The target was an ABM domain-containing protein from Bacteroidota: MSTTAEIICVAAEWRTRPEHVDTICRLMREAATAVRAHEPGNLLYVAHQDPKDPAHFLFYEQYANQAALDAHVASAHYKELVAAQIVPLLTERNVTLYRLLA

The starting nanobody, numbered sequentially along its chain, was: QVQLVESGGGLVQAGGSLRLSCAASGRIDSYYLLGWFRQAPGKERESVAAIFADGTITHYADSVKGRFTISRDNSKNTVYLQMNSLKPEDTAVYYCAALNLLRSSSKGVYNYWGQGTQVTVSS

Backbone model:
Amino acid sequence: MSTTAEIICVAAEWRTRPEHVDTICRLMREAATAVRAHEPGNLLYVAHQDPKDPAHFLFYEQYANQAALDAHVASAHYKELVAAQIVPLLTERNVTLYRLLA
Amino acid sequence: QVQLVESGGGLVQAGGSLRLSCAASGRIDSYYLLGWFRQAPGKERESVAAIFADGTITHYADSVKGRFTISRDNSKNTVYLQMNSLKPEDTAVYYCAALNLLRSSSKGVYNYWGQGTQVTVSS
Repeated sequence: MSTTAEIICVAAEWRTRPEHVDTICRLMREAATAVRAHEPGNLLYVAHQDPKDPAHFLFYEQYANQAALDAHVASAHYKELVAAQIVPLLTERNVTLYRLLA
Repeated sequence: QVQLVESGGGLVQAGGSLRLSCAASGRIDSYYLLGWFRQAPGKERESVAAIFADGTITHYADSVKGRFTISRDNSKNTVYLQMNSLKPEDTAVYYCAALNLLRSSSKGVYNYWGQGTQVTVSS
């Protein structure tokens, strides 16, 4: 069941090289802290590491509406942490958007 | 669907300058990160610089800081790489690439790639 029809869910799946795993972990924790502190439109921002493959990660995210997702991508912390530091270290990147079903 | 075409490569003497252009076709909205990459013979492709669709620069490779400048025009469908104080070590094929931050790539990270333009810096 949906509390609003506008909620946008994001599954961001990342892979990196083994030598970058510790750096990615640190950056994901910093990103999660910054999102929680600065993005009132973010409803959920949870980092996950695959227990079978330490170089495989997932961010699961929820945003109140499109404006909230736009604000996330435009934010200084997303640009400085994710775009400038995480993305260049990735070997694979899969992002899928969902609407909230229940 | 985005298509990218690089131009402006060529042969230049060390200390010289070149300006690379990347013409993008298709819709480039605010979710795009646009980048320049290079690959020298026998080496892995490396990121050189990237810029958001809104003009915010994300990074430069350490080897090019202070010498190269990434920029966009007012139309935001063309990305430039101004390369000054060129060195023989800058010899490579330079690629323009585009990443939609809200979409997956089928392989790797960046969704779209140009064909590349050769830059050769002679001593």

All structures and outcomes here came from computational prediction, not from an assay.

## Variant 1: Leu33Phe

The starting design served as the first reference. Its Leu33, in CDR1, only grazed target Ala83. Placed in the reference, Leu33Phe shifted predicted binding unfavorably. The ring rested against Ala83, so the closer contact did not explain the loss; the site may have lacked room for it.

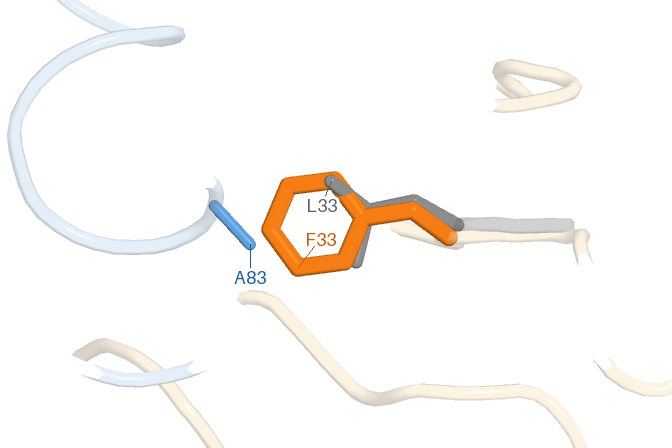
Leu33Phe beside target Ala83, with the old side chain gray, the new one orange and the target blue. Dashes in these pictures mark polar contacts in a single prediction; the text follows the consensus of the predictions, so the two can differ.

## Variant 2: Ile57Val

Binder Ile57, in CDR2, had no lasting contact with the target. The Ile57Val replacement preserved predicted binding and was not kept. Valine made no steady contact either, which probably explained why losing a methyl group mattered so little.

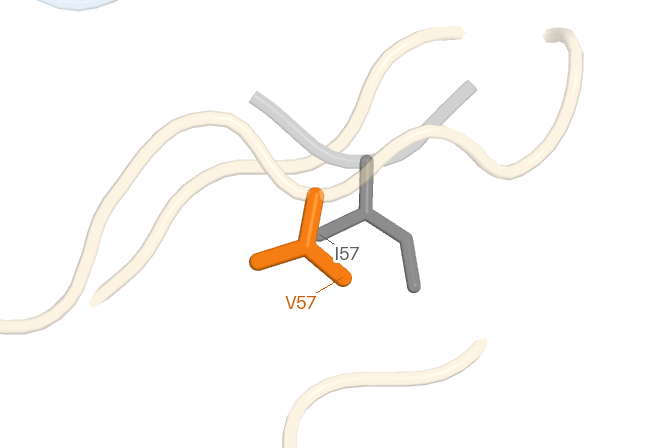
Ile57Val, with no target residue near enough to draw.

## Variant 3: Leu99Glu/Ser104Thr

In CDR3, Leu99 lay against target Arg93, while Ser104 hydrogen-bonded to target Asn94 and the Val95 backbone. In the Leu99Glu/Ser104Thr variant, the predicted hold was far weaker, and the binder could not be placed reliably. Glutamate beside arginine might look attractive, but leucine may have been covering the arginine's hydrocarbon stem. Threonine's extra methyl could equally have been responsible.

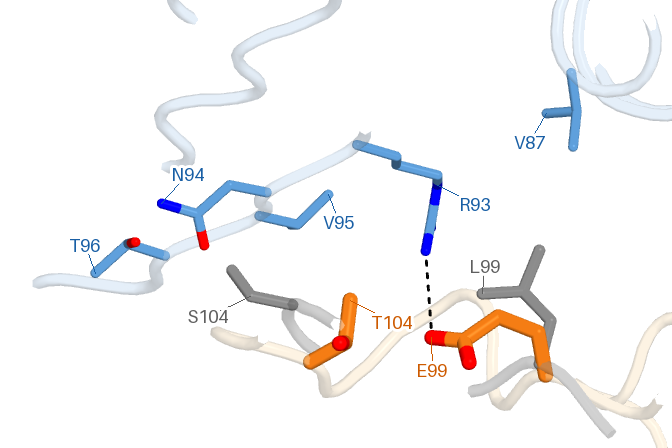
Leu99Glu/Ser104Thr near target Val87 and Arg93 through Thr96.

## Variant 4: Thr56Gln/Val109Leu

CDR2's Thr56 hydrogen-bonded to target Lys79, and CDR3's Val109 nestled along target Leu90 through Arg93. Swapped in, Thr56Gln/Val109Leu greatly impaired predicted binding. Gln56 hardly reached Lys79, and Leu109 traded target Thr91 and Glu92 for Val87. Binder Ser105 gained a hydrogen bond to Arg93, but Gly108 lost its backbone bond there, and framework Glu44 lost its salt bridge to target Arg17. Either longer side chain may have disturbed a close fit.

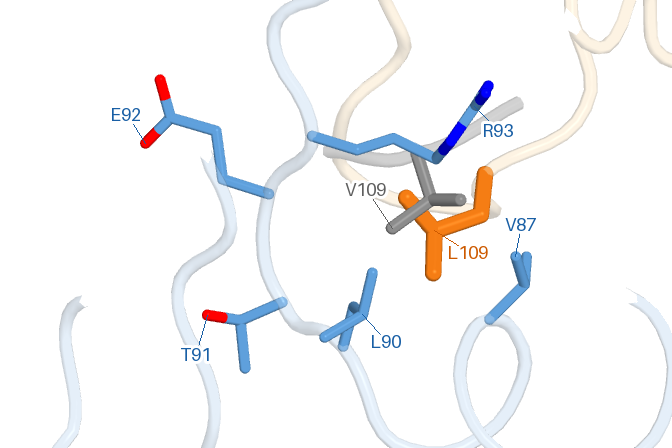
Val109Leu among target Val87 and Leu90 through Arg93.

## Variant 5: Arg103Phe/Tyr110Phe

In CDR3, Arg103 made a backbone hydrogen bond with target Arg93, and Tyr110 brushed target Val87. Against Arg103Phe/Tyr110Phe, the reference had a large predicted advantage. Phe103 kept the bond, but Phe110 drifted out of contact and binder Gly108 lost its backbone link to Arg93. These small differences did not readily explain the drop.

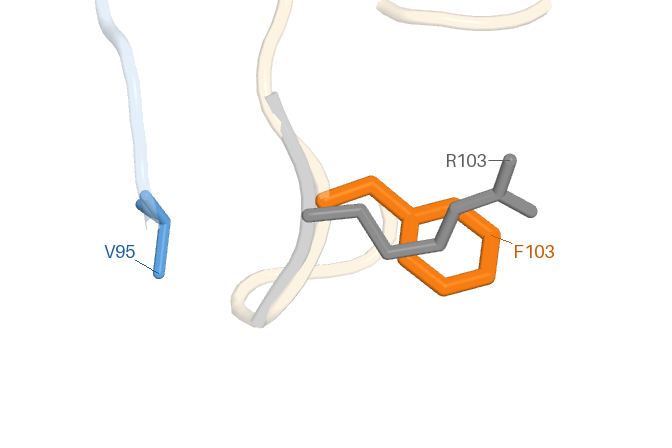
Arg103Phe near target Val95.

## Variant 6: Leu33Gly/Ser104Gly

Binder Leu33 skimmed target Ala83, and Ser104 engaged target Asn94 and Val95. Removing both side chains shifted predicted binding sharply for the worse. Gly33 made no steady contact, Gly104 held only a backbone bond to Val95, and binder Leu101 left target Tyr78. Lost side-chain support and the added flexibility of glycine were plausible causes.

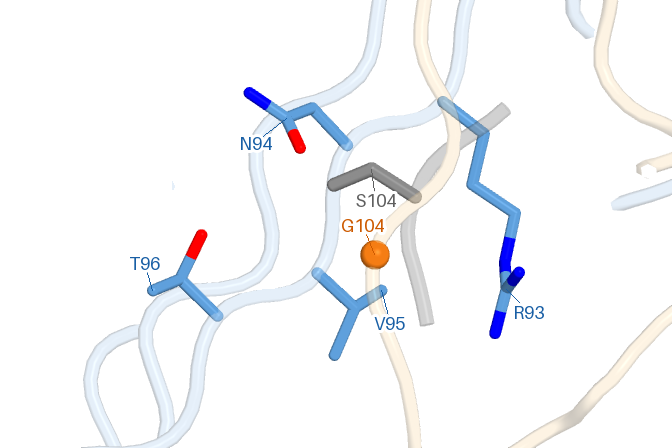
Ser104Gly beside target Arg93 through Thr96.

## Variant 7: Ile57Val/Leu101Phe

Binder Ile57 stood clear of the target, while CDR3's Leu101 touched target Tyr78 and made a backbone hydrogen bond with Arg93. Ile57Val/Leu101Phe tightened predicted binding and became the reference.

Phe101 gave up that bond but spread across target Tyr78, Ala83 and Val87. Binder Val109 and Asn111 gained hydrogen bonds to Arg93, although the Glu44 salt bridge disappeared. Because Ile57Val alone had been neutral, the likely cause was the ring covering more of this hydrophobic patch.

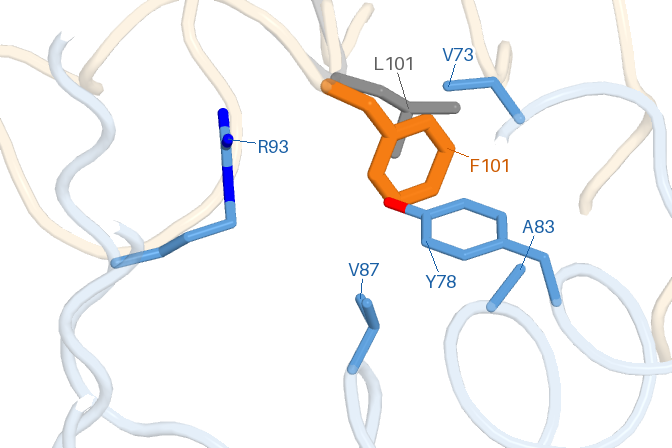
Leu101Phe among target Val73, Tyr78, Ala83, Val87 and Arg93.

## Variant 8: Phe52Ala/Phe101Tyr

CDR2's Phe52 rested on target Lys79 and Ala83, and binder Phe101 covered target Tyr78, Ala83 and Val87. With Phe52Ala/Phe101Tyr, the predicted hold was stronger, and both replacements entered the reference.

Ala52 only grazed Lys79, while Tyr101 lay against target Val73 and Tyr78. Binder Tyr31 added contacts with target Leu69 and the Asp70 backbone, and Leu33 settled onto Ala83, though Ser104 lost its hydrogen bond to Asn94. Less bulk at 52 may have let the loops reseat, but neither replacement was tested alone.

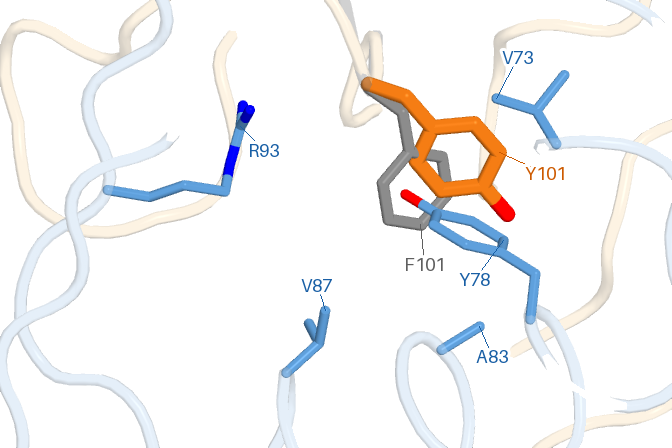
Phe101Tyr among target Val73, Tyr78, Ala83, Val87 and Arg93.

## Variant 9: Ser105Ala/Gly108Asp

In CDR3, Ser105 shared a backbone hydrogen bond with target Arg93, and Gly108 lightly touched target Thr91 through Arg93. Ser105Ala/Gly108Asp did not appreciably alter predicted binding and was set aside. Ala105 kept the bond, Asp108 made no lasting contact, and binder Leu102 reached target Leu97. The serine hydroxyl appeared dispensable, as a backbone interaction would suggest.

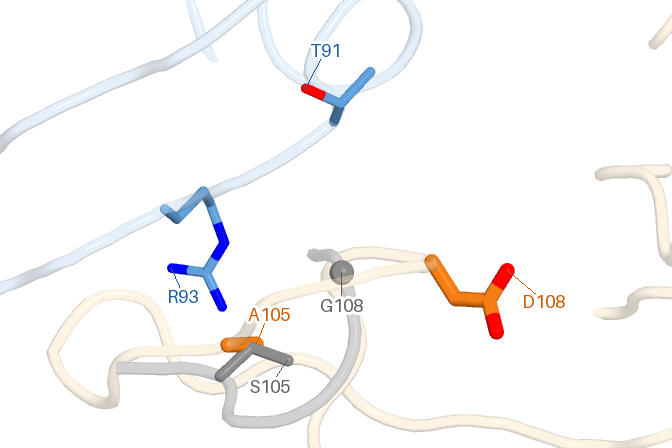
Ser105Ala/Gly108Asp near target Thr91 and Arg93.

## Variant 10: Tyr101Asp/Tyr110Phe

Binder Tyr101 lay against target Val73 and Tyr78, and Tyr110 brushed target Val87. Compared with Tyr101Asp/Tyr110Phe, the reference had the predicted advantage. The binder shifted: Asp101 merely grazed target Arg93, while Phe110 met Val87 and Pro88. Binder Tyr32 took over Val73 and Tyr78, and Tyr31 lost contacts with target Gln66, Leu69 and the Asp70 backbone. A short, charged side chain probably suited the hydrophobic patch poorly, though Phe110 may have contributed.

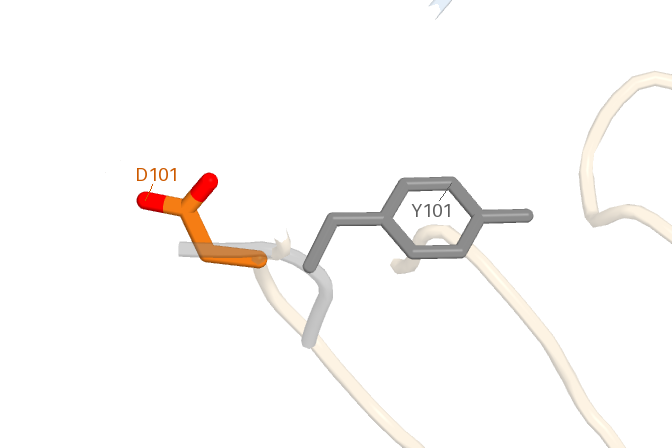
Tyr101Asp, with the old binder laid onto the new pose and no target residue near enough to draw.

## Variant 11: Asp54Tyr

CDR2's Asp54 formed a salt bridge with target Lys79. Placed in the reference, Asp54Tyr made predicted binding much worse, leaving no dependable binding arrangement. This lone replacement suggested that the charge pair was an anchor, although tyrosine's bulk could also have interfered.

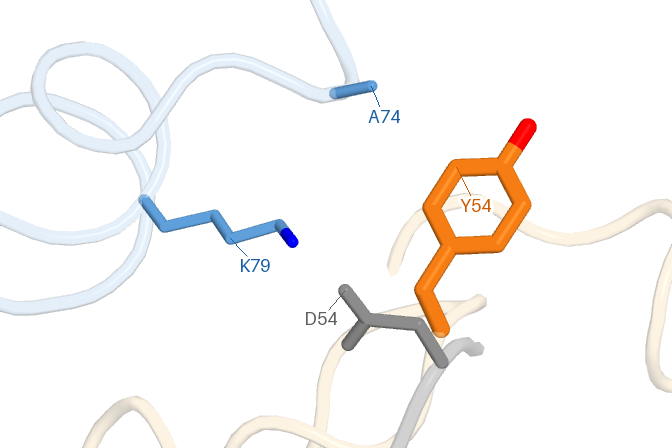
Asp54Tyr near target Ala74 and Lys79.

## Variant 12: Tyr101Arg

Binder Tyr101 sat against target Val73 and Tyr78. The Tyr101Arg replacement loosened predicted binding. Arginine stayed on Tyr78 and formed a salt bridge with target Glu61, but left Val73, and binder Tyr31 lost its bond to the target's Asp70 backbone. The new charge pair apparently did not repay the loss of the ring, perhaps because stripping water from charged groups is costly.

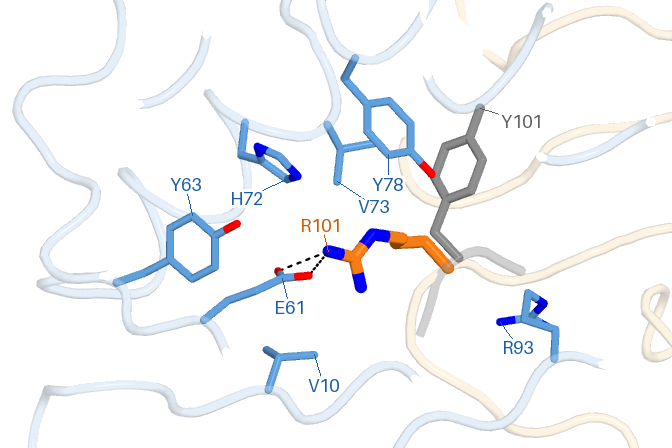
Tyr101Arg among target residues including Glu61, Val73, Tyr78 and Arg93.

## Variant 13: Tyr101Leu/Ser105Trp

Binder Tyr101 covered target Val73 and Tyr78, and Ser105 bonded to the backbone of target Arg93. In Tyr101Leu/Ser105Trp, the predicted hold was much weaker. Leu101 retained both partners and gained a backbone bond to Arg93, but Trp105 only skimmed Arg93 and Asn94. Binder Leu102 and Ser104 gained contacts while Tyr31 and Leu33 lost some. Tryptophan may have been too large for the loop, with the missing ring at 101 adding to the cost.

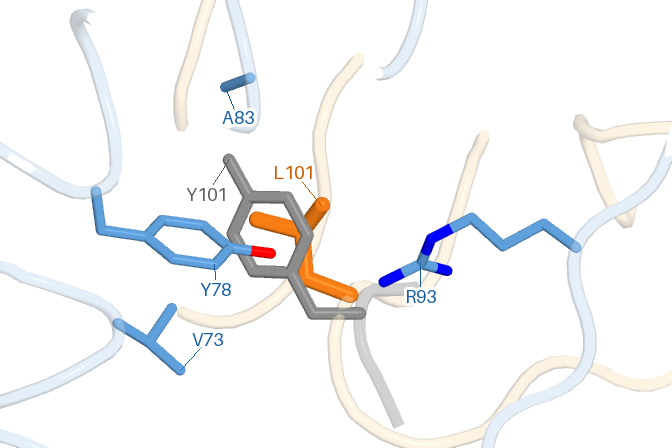
Tyr101Leu among target Val73, Tyr78, Ala83 and Arg93.

## Variant 14: Asn100Ala/Ser104Asn

CDR3's Asn100 made a backbone hydrogen bond with target Arg93, and Ser104 lay against target Asn94 while bonding to the Val95 backbone. Asn100Ala/Ser104Asn severely impaired predicted binding. Ala100 kept its bond, but Asn104 touched the strand only faintly. Binder Tyr101 and Leu102 gained contacts, while Arg103 lost its Arg93 bond and Tyr31 lost ground. Serine's compact fit may have been missed, or Asn100 may have supported the loop's shape.

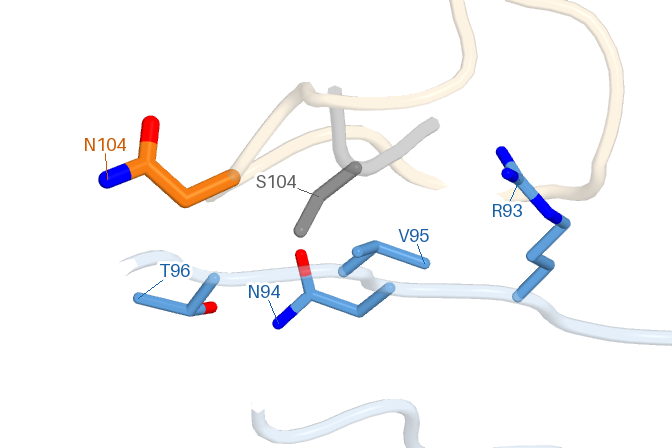
Ser104Asn beside target Arg93 through Thr96.

## Variant 15: Ser106Thr/Gly108Asp

CDR3's Ser106 had no steady partner, and Gly108 brushed target Thr91 through Arg93. The predicted comparison with Ser106Thr/Gly108Asp favored the reference. Thr106 grazed target Glu92 through Asn94, and Asp108 stayed out of contact. Since Asp108 had been tolerated alongside Ala105, threonine was the likelier cause, though the contacts offered no clear explanation.

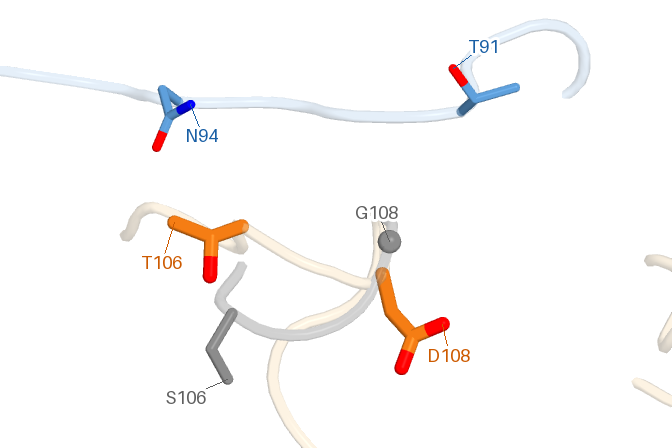
Ser106Thr/Gly108Asp near target Thr91 and Asn94.

## Variant 16: Ser105Pro

Binder Ser105 shared a backbone hydrogen bond with target Arg93. Placed in the reference, Ser105Pro shifted predicted binding favorably and was carried forward. The bond vanished, and the proline ring rested against Arg93 instead. Proline restricts backbone rotation, so it may have held CDR3 in a suitable shape while adding a compact nonpolar contact.

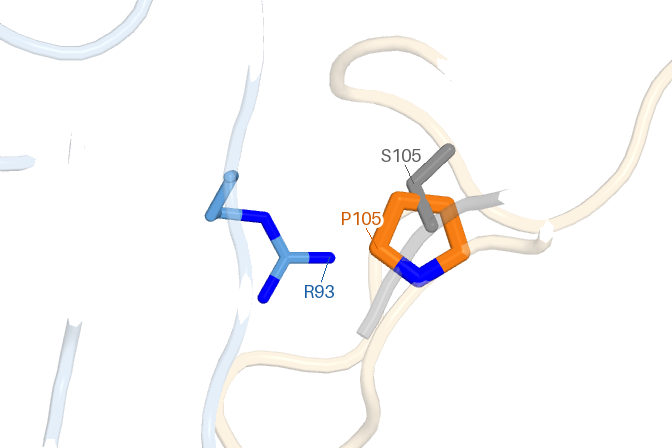
Ser105Pro beside target Arg93.

## Variant 17: Thr56Tyr/Ser104Phe

Binder Thr56 leaned on target Lys79, and Ser104 engaged target Asn94 and the Val95 backbone. Thr56Tyr/Ser104Phe greatly loosened predicted binding. Tyr56 still touched Lys79, whereas Phe104 lay on Val95 without the hydrogen bond or the Asn94 contact. Binder Tyr31 also lost its bond to the target's Asp70 backbone. This again suggested a need for serine at 104, although that position was never changed alone.

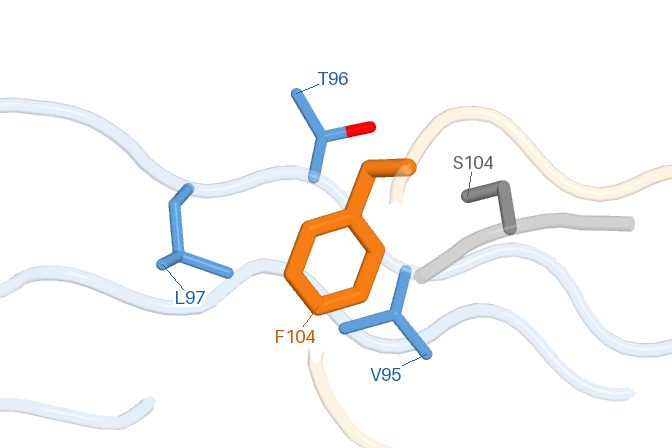
Ser104Phe near target Val95, Thr96 and Leu97, with the old binder laid onto the new pose.

## Variant 18: Leu102Ile/Gly108Ser

CDR3's Leu102 contacted target Leu69 and Leu97, and Gly108 now shared a backbone hydrogen bond with target Arg93. In Leu102Ile/Gly108Ser, the predicted hold was far weaker. Ile102 kept both partners, but Ser108 lost the bond. Backbone bonding to Arg93 also moved from binder Arg103 to Tyr101 and Lys107, and binder His59 left target Pro88. Either isoleucine's branching or the loss of glycine's freedom could have reshaped the loop.

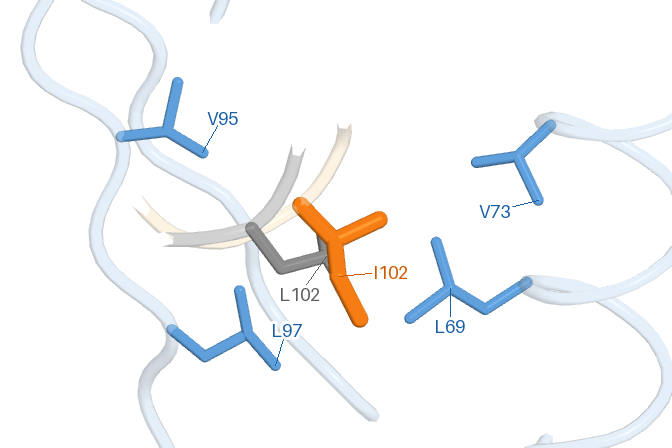
Leu102Ile among target Leu69, Val73, Val95 and Leu97.

## Variant 19: Leu99Asp/Arg103Leu

Binder Leu99 lay against target Arg93, with which Arg103 made a backbone hydrogen bond. Leu99Asp/Arg103Leu badly impaired predicted binding, and the binder's placement became uncertain. The result echoed the earlier acid at 99, but Arg103 had also been replaced in another unfavorable pair, so the cause remained open.

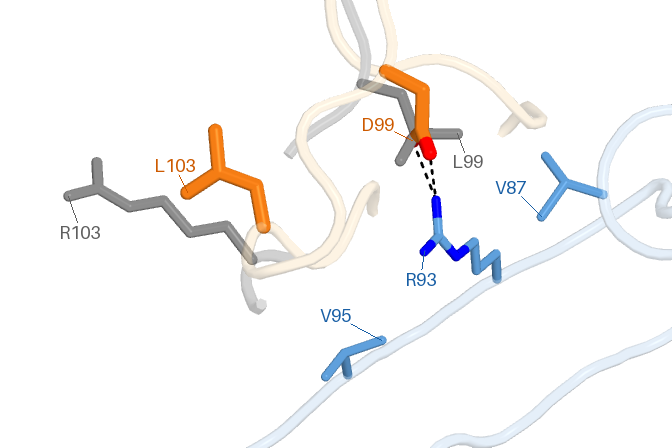
Leu99Asp/Arg103Leu near target Val87, Arg93 and Val95.

## What the predictions favored

The best design carried Phe52Ala/Ile57Val/Leu101Tyr/Ser105Pro and was predicted to bind far better than the start, with a confidently modelled interface: QVQLVESGGGLVQAGGSLRLSCAASGRIDSYYLLGWFRQAPGKERESVAAIAADGTVTHYADSVKGRFTISRDNSKNTVYLQMNSLKPEDTAVYYCAALNYLRSPSKGVYNYWGQGTQVTVSS

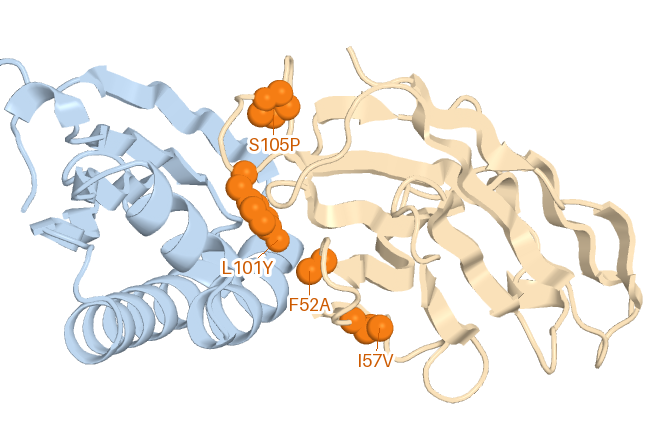
The final complex, with the target pale blue, the binder pale orange and side chains that differ from the start as orange spheres.

The predictions favored a CDR3 fitted closely along target Leu90 through Leu97 and centered on Arg93. Binder Asn100, Arg103, Gly108, Val109 and Asn111 hydrogen-bonded to that arginine, mostly through backbone atoms, while nonpolar Leu99 and Pro105 lay against it. Small, polar Ser104 reached the target's Val95 backbone, and Leu102 covered its Leu69 and Leu97.

On the target's helices, they favored an aromatic residue at binder position 101 against Tyr78, and an acid at 54 opposite Lys79. Tyrosine at 101 did well together with a small residue at 52. Binder Tyr31, never varied, held target Gln66 through Val73, and Leu33 suited target Ala83 better than phenylalanine did.

The clearest things to avoid were losing Asp54 and putting a charge at 101. Paired replacements also argued, less directly, against acids at 99, changes to Arg103 or Ser104, and larger side chains at 56 or 109. An added contact, even a salt bridge, did not ensure better predicted binding.